Q: The target is a DUF2591 domain-containing protein from Gammaproteobacteria: MNVATLEGKELDYWMYKHACEVLENNGTKEEFESGYADGRFHFCEDKALLPDLLETYTINLQRLAGEWLASTSGHSYYADSPLVAANRLVIALRFGSNVEE

The starting nanobody, numbered sequentially along its chain, is: QVQLQESGGGLVQAGGSLRLSCAASERTLGLFALGWFRQAPGREREFLAQIGWSSGRTYYAESVKDRTTISRDNAKNTVYLEMNNLNADDTGIYFCAARLVFLSRREEAYVYWGQGTQVTVSS

Here is the predicted structure of the unmutated complex.
Amino acid sequence: MNVATLEGKELDYWMYKHACEVLENNGTKEEFESGYADGRFHFCEDKALLPDLLETYTINLQRLAGEWLASTSGHSYYADSPLVAANRLVIALRFGSNVEE
Amino acid sequence: QVQLQESGGGLVQAGGSLRLSCAASERTLGLFALGWFRQAPGREREFLAQIGWSSGRTYYAESVKDRTTISRDNAKNTVYLEMNNLNADDTGIYFCAARLVFLSRREEAYVYWGQGTQVTVSS
């Protein structure tokens, strides 16, 4: 799956996998699905996360032609939402431009 | 794995101040935000303040923002909470906790917790 097309629940799932790797725990798809149903792991909804996210990952945001461009270190991703663009970039930095389970 | 240890609690007079410390065992905190919570007897745990480790950005609960300061010392791997003008409602167990910066700021996203330190405010 191309990271440039990730959105909604699919993007949230890959953010969950990134979190599990950083926390050194063995999160499962079943745990994600259960938590998601309980209102957890909706990483793409809270724009208040952006300032820390951008500085932590050294991400530049730019408004271009009605979209948002998130970029760092020669990598870039577009989305209609600045948080989605930034999250796509974070996933690509960790997992590459294509992801498969 | 982050282990968190609070210190600096104890008995404080009303109108006084507290300064709590939270020492983190993990050397690499860059993707984390560290926060302080408290739990008064018979009440739910409440958020007080948070600081992003890399960014230094702070966020405060509205109820305490006028008298509370969170800060960090990168060299000591330590986060501090200062609170002034204490009253009996500030009595409780104070917890340090950590979350990833890309997770929700809700309490449920804090994954590492200290054991807590008791603060008791006397009149």

A: All structures and outcomes here come from computed predictions, not measurements.

Q: What affinity change is expected from G to Q at binder position 30?

A: None to speak of, so the starting design stays. In CDR1, glycine only grazes the target's T56, and the longer glutamine does no more.

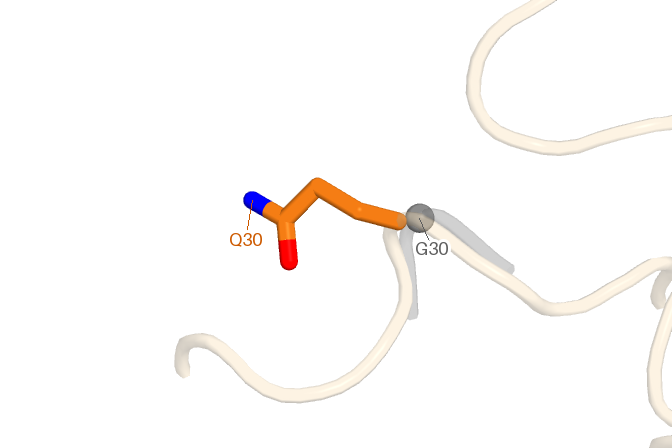
G to Q at position 30, with no target residue near enough to draw; close-ups show old side chains in gray, new ones in orange and target residues in blue. Dashes in these pictures mark polar contacts in a single prediction; a bond that most other predictions lack is treated as absent in the text.

Q: Would L to F at position 100 with R to G at 105 bind better or worse?

A: Far worse, by prediction. In CDR3, L100 lies against the target's helical A19, V22 and L23, and R105 rests on its L49. The mutant cannot be placed reliably. A rigid ring may crowd that hydrophobic patch, while glycine removes a side chain altogether; either could be responsible.

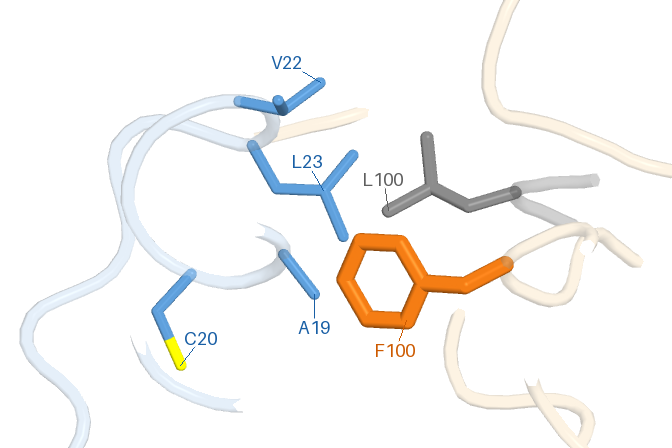
L to F at position 100, beside target A19, C20, V22 and L23.

Q: Would G to R at position 30 with Y to S at 112 tighten or loosen the grip?

A: Tighten it, the prediction says, making this the best design so far. R30 hydrogen-bonds to the backbone of target T56, which glycine hardly reached. In CDR3, S112 gives up the tyrosine's contact with target L23. The new bond plausibly outweighs that loss, but the swaps are not separated.

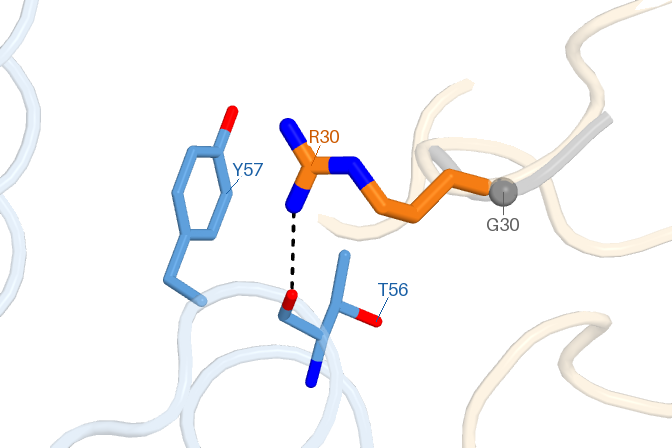
G to R at position 30, near target T56 and Y57.

Q: How does binding shift with G to E at position 52 and S to T at 55?

A: Predicted binding shifts sharply downward, with no dependable pose. In the binder's CDR2, G52 skims target D52, while S55 hydrogen-bonds to it and touches target E55. Glutamate may be repelled by these acids, and threonine's extra methyl may disturb the bond.

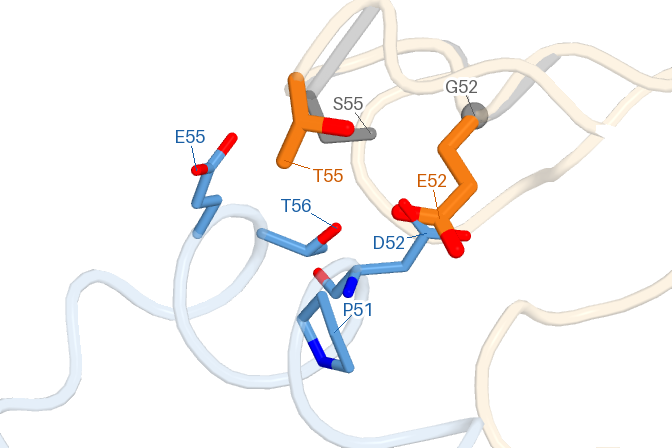
G to E at position 52 and S to T at 55, laid onto the earlier pose near target P51, D52, E55 and T56.

Q: What is the expected affinity change for S to G at position 55 alone?

A: A decrease. Glycine has no hydroxyl to bond with target D52 and scarcely reaches target E55. The binder's R99 gains a salt bridge to that aspartate, but its S54 leaves target T56, and its R105 loses both target L49 and a salt bridge to target D46. The serine seems to steady more than its own site.

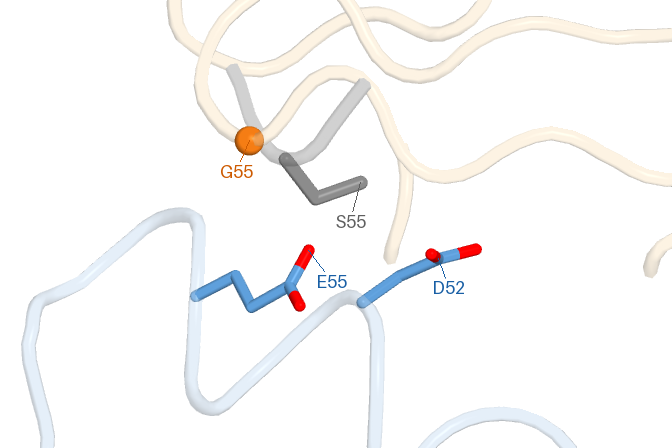
S to G at position 55, near target D52 and E55.

Q: Would G to L at position 52 with F to Y at 102 bind better or worse than the best design so far?

A: Worse, as modelled. L52 presses against target D52 and E55. In CDR3, Y102 keeps the phenylalanine's contacts with target M15, H18 and A19, trades F43 for L53 and hydrogen-bonds to the A19 backbone. The binder's Y59 and R99 engage the target's aspartate, but its S55 switches from that residue to the glutamate, and its S54 loses target T56. The added bonds apparently do not repay the rearrangement.

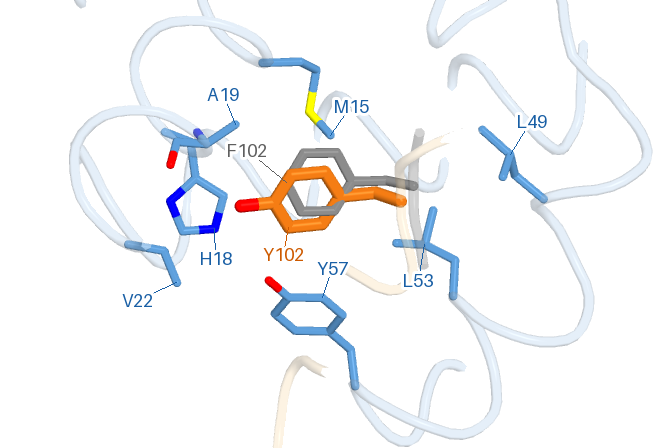
F to Y at position 102, among target M15, H18, A19, V22, L49, L53 and Y57.

Q: Would F to V at position 102 with R to T at 105 tighten or loosen the grip?

A: Loosen it greatly, in the prediction, leaving no trustworthy pose. Valine is probably too small to span target M15, H18, A19 and F43 as the ring does. Threonine cannot replace arginine's salt bridge to target D46. Either loss could matter.

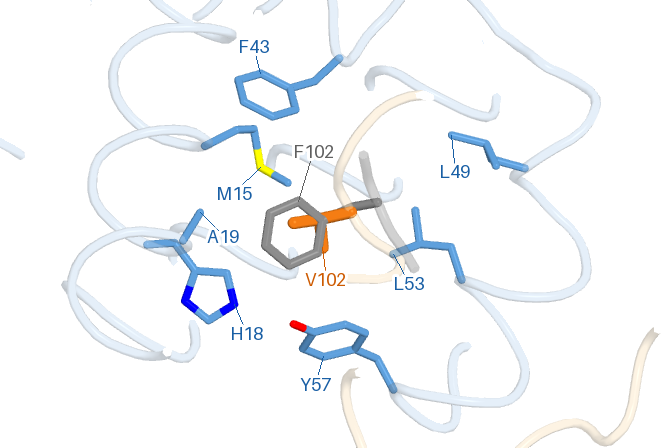
F to V at position 102, among target M15, H18, A19, F43, L49, L53 and Y57.

Q: How does binding shift with L to S at position 31 and S to Y at 55?

A: It is predicted to fall steeply. In CDR1, S31 replaces leucine's hydrophobic contact with target V22 and Y57 with a hydrogen bond to that tyrosine. The binder's Y55 still bonds to target D52 and also reaches target T56. Binder R99 and L103 gain contacts, but S54 and R105 lose theirs. Lost nonpolar cover or displacement by the bulky ring could explain the drop.

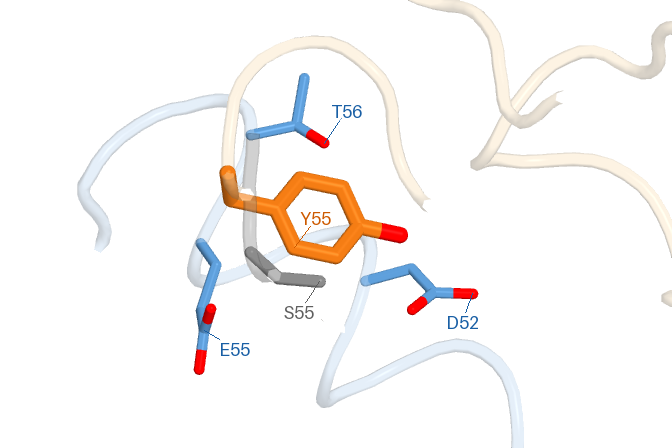
S to Y at position 55, near target D52, E55 and T56.

Q: What affinity change is expected from Y to D at position 59 with A to F at 109?

A: An increase, and both swaps are carried forward. Position 59, in CDR2, makes no lasting target contact either way. In CDR3, alanine also makes none, but F109 settles against the target's loop residues R40, F41 and F43. Ring meeting rings is the likelier explanation, though D59 could contribute indirectly.

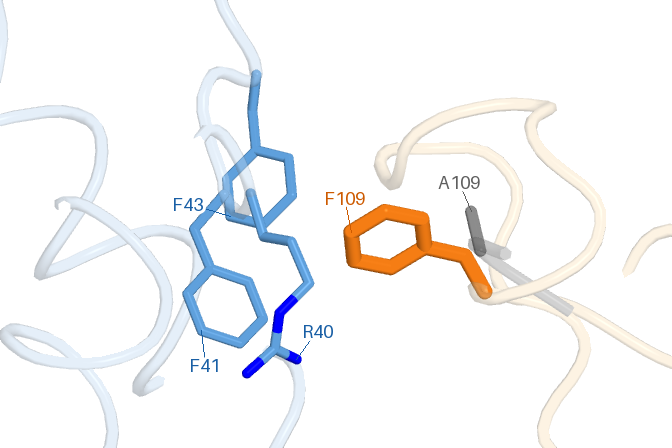
A to F at position 109, beside target R40, F41 and F43.

Q: Would V to S at position 111 with S to F at 112 bind better or worse?

A: Neither; predicted binding is about the same, so the swaps are not kept. F112 gains contact with target L23, which S111 still touches, though with less hydrophobic surface than valine offers. Binder E108 forms a salt bridge with target R40, while F109 leaves that arginine and R105 loses its bridge to target D46. Gains and losses may cancel.

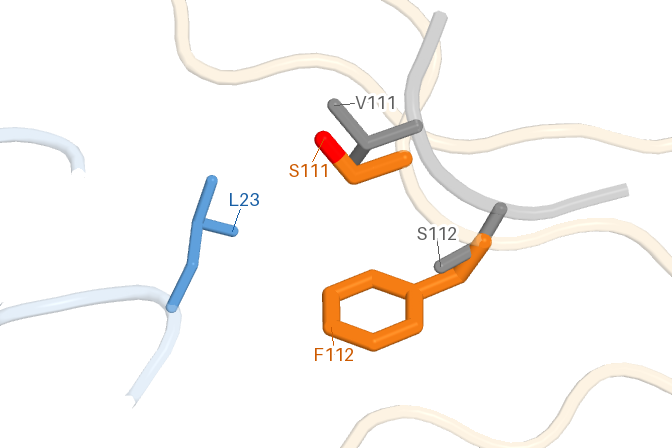
V to S at position 111 and S to F at 112, near target L23.

Q: Would L to F at position 100 with V to S at 101 tighten or loosen the grip?

A: It is expected to loosen badly, and the pose becomes uncertain. Phenylalanine again replaces the leucine fitted to target A19, V22 and L23, while serine removes the branched side chain lying against target D52 and T56. Poor fit at either CDR3 position could be the cause.

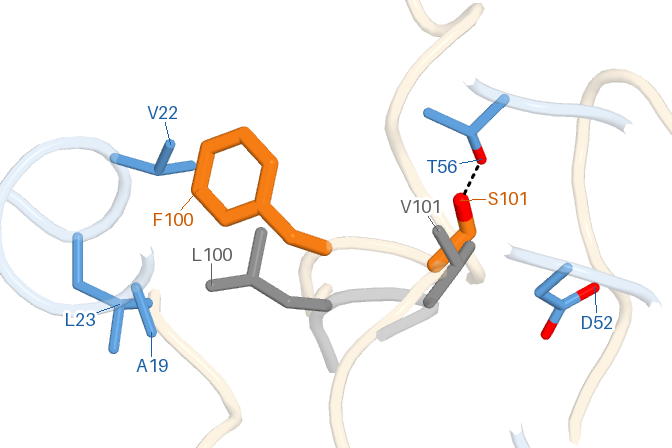
L to F at position 100 and V to S at 101, near target A19, V22, L23, D52 and T56.

Q: How does binding shift with S to V at position 55 and L to R at 103?

A: Far downward in the prediction, with no convincing placement. Valine cannot make serine's hydrogen bond to target D52. In CDR3, arginine brings a charge to where leucine meets the target's nonpolar A19 and F43. Both look like chemical mismatches.

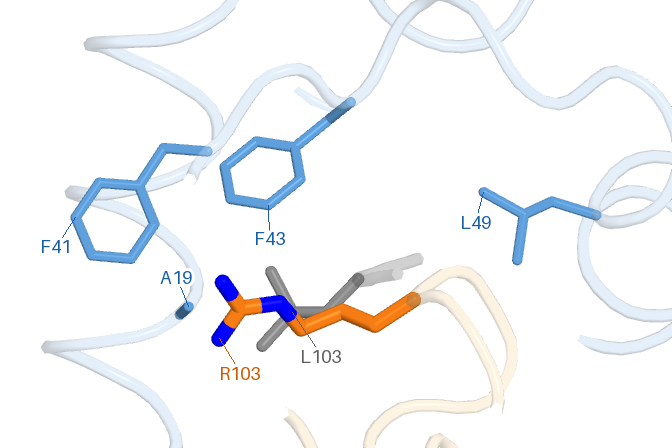
L to R at position 103, laid onto the earlier pose near target A19, F41, F43 and L49.

Q: What is the expected affinity change for R to Y at position 99 with R to K at 106?

A: A large decrease. These CDR3 arginines only brush the target, R99 at L49 and D52, and R106 at G39 and R40. Neither replacement holds a contact. Binder E107 gains a bond to the backbone of target F41, but R105 loses target D46 and L49. Such faint original contacts explain little; the arginines may support the loop's shape.

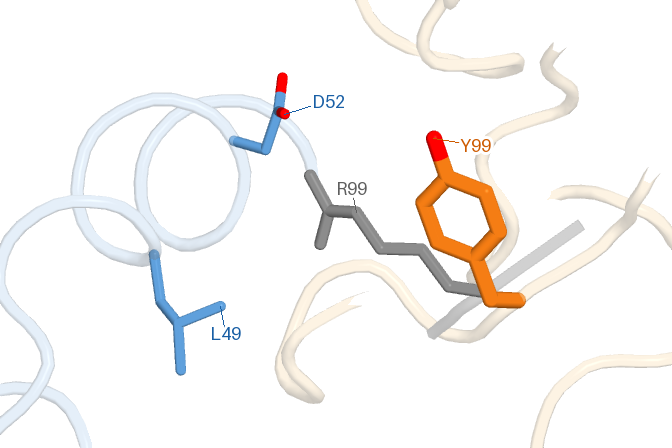
R to Y at position 99, near target L49 and D52.

Q: Would S to G at position 55 bind better or worse on the present background?

A: Worse again, by prediction. The hydrogen bond to target D52 disappears, binder R30 loses target T56, and R105 loses target D46 and L49. A new bond from the backbone of binder R57 to target E55 apparently cannot compensate.

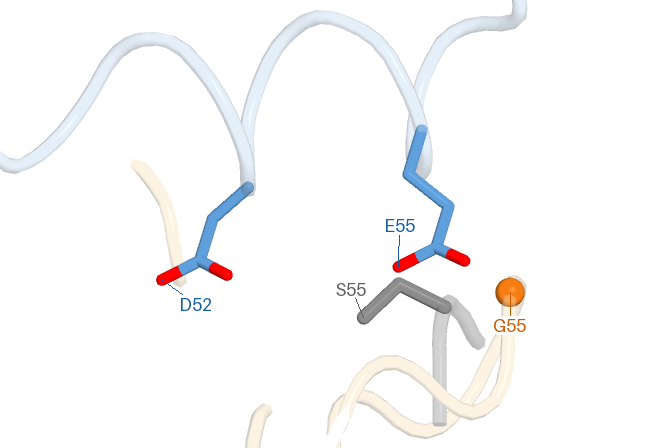
S to G at position 55, beside target D52 and E55.

Q: Would L to M at position 100 with F to L at 102 tighten or loosen the grip?

A: The modelled grip loosens greatly. M100 keeps leucine's contacts with target A19, V22 and L23. L102 still meets target M15 and H18, but no longer A19 or Y57, and binder R105 loses its partners. That points toward the missing ring, without clearing methionine.

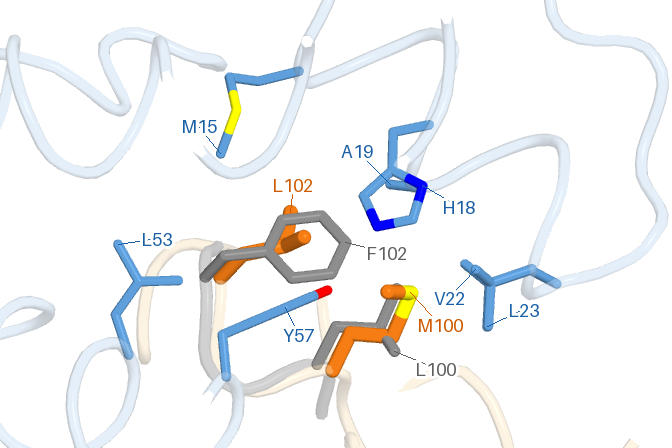
L to M at position 100 and F to L at 102, among target M15, H18, A19, V22, L23, L53 and Y57.

Q: How does binding shift with G to R at position 52 and L to F at 100?

A: Predicted binding plunges, and no reliable pose emerges. Arginine might complement target D52 in charge, but there may be little room where glycine sits. F100, facing target A19, V22 and L23, has now featured repeatedly in large losses, though always with another swap.

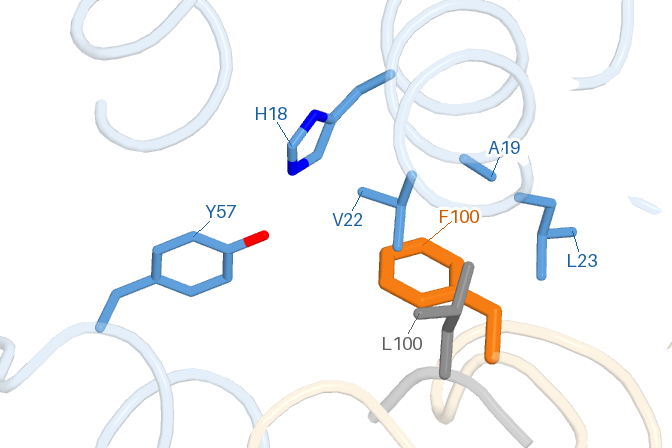
L to F at position 100, near target H18, A19, V22, L23 and Y57.

Q: What affinity change is expected from S to K at position 54?

A: A decrease. This CDR2 lysine keeps serine's contact with target T56 and adds hydrogen bonds to its backbone and to target T58. However, binder R105 loses target D46 and L49. Gaining bonds at one edge may pull the binder away from another.

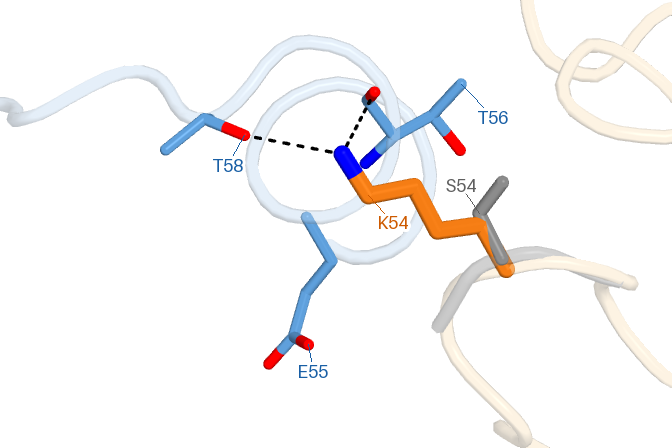
S to K at position 54, near target E55, T56 and T58.

Q: Would S to F at position 112 alone bind better or worse?

A: Better, by prediction, and it is kept. Serine has no stable contact, whereas phenylalanine covers target L23, a natural hydrophobic partner, although binder F109 leaves target R40. Since the same swap was neutral alongside V to S at 111, that serine probably cancelled the benefit.

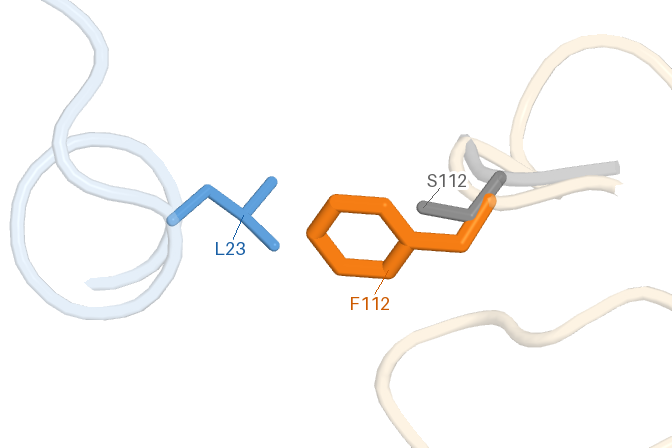
S to F at position 112, beside target L23.

Q: Which design is best overall?

A: This last mutant, predicted to bind far better than the start, with a confidently modelled interface. Relative to the start, it has G to R at position 30, Y to D at 59, A to F at 109 and Y to F at 112: QVQLQESGGGLVQAGGSLRLSCAASERTLRLFALGWFRQAPGREREFLAQIGWSSGRTDYAESVKDRTTISRDNAKNTVYLEMNNLNADDTGIYFCAARLVFLSRREEFYVFWGQGTQVTVSS

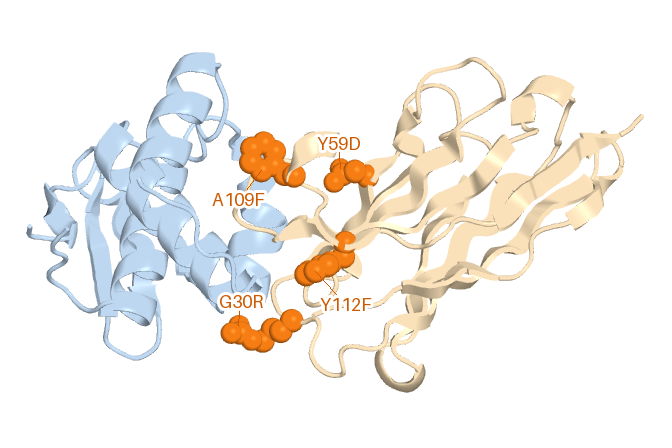
The final complex, with the target pale blue, the binder pale orange and side chains differing from the start as orange spheres.

Q: What does this target want from a binder?

A: The predictions favor hydrophobic cover for its helices and neighboring loop. That means leucine at binder position 100 against target A19, V22 and L23, phenylalanine at 102 against M15, H18, A19 and Y57, and nonpolar support from binder L31, F32, V101, L103 and V111. Phenylalanines at 109 and 112 extend that cover over target F41, F43 and L23.

They also favor well-placed polar groups: binder S55 bonding to target D52, R30 to the backbone of target T56, and R105 to target D46. Many weaker mutants lose R105's contacts even when the swap lies elsewhere.

The predictions disfavor replacing binder G52 or S55, lengthening S54 to lysine, putting a ring at 100, shrinking F102, charging 103 or replacing R99 and R106 together, although much of that evidence comes from paired swaps. Extra hydrogen bonds are no assurance of better predicted binding when existing contacts are displaced.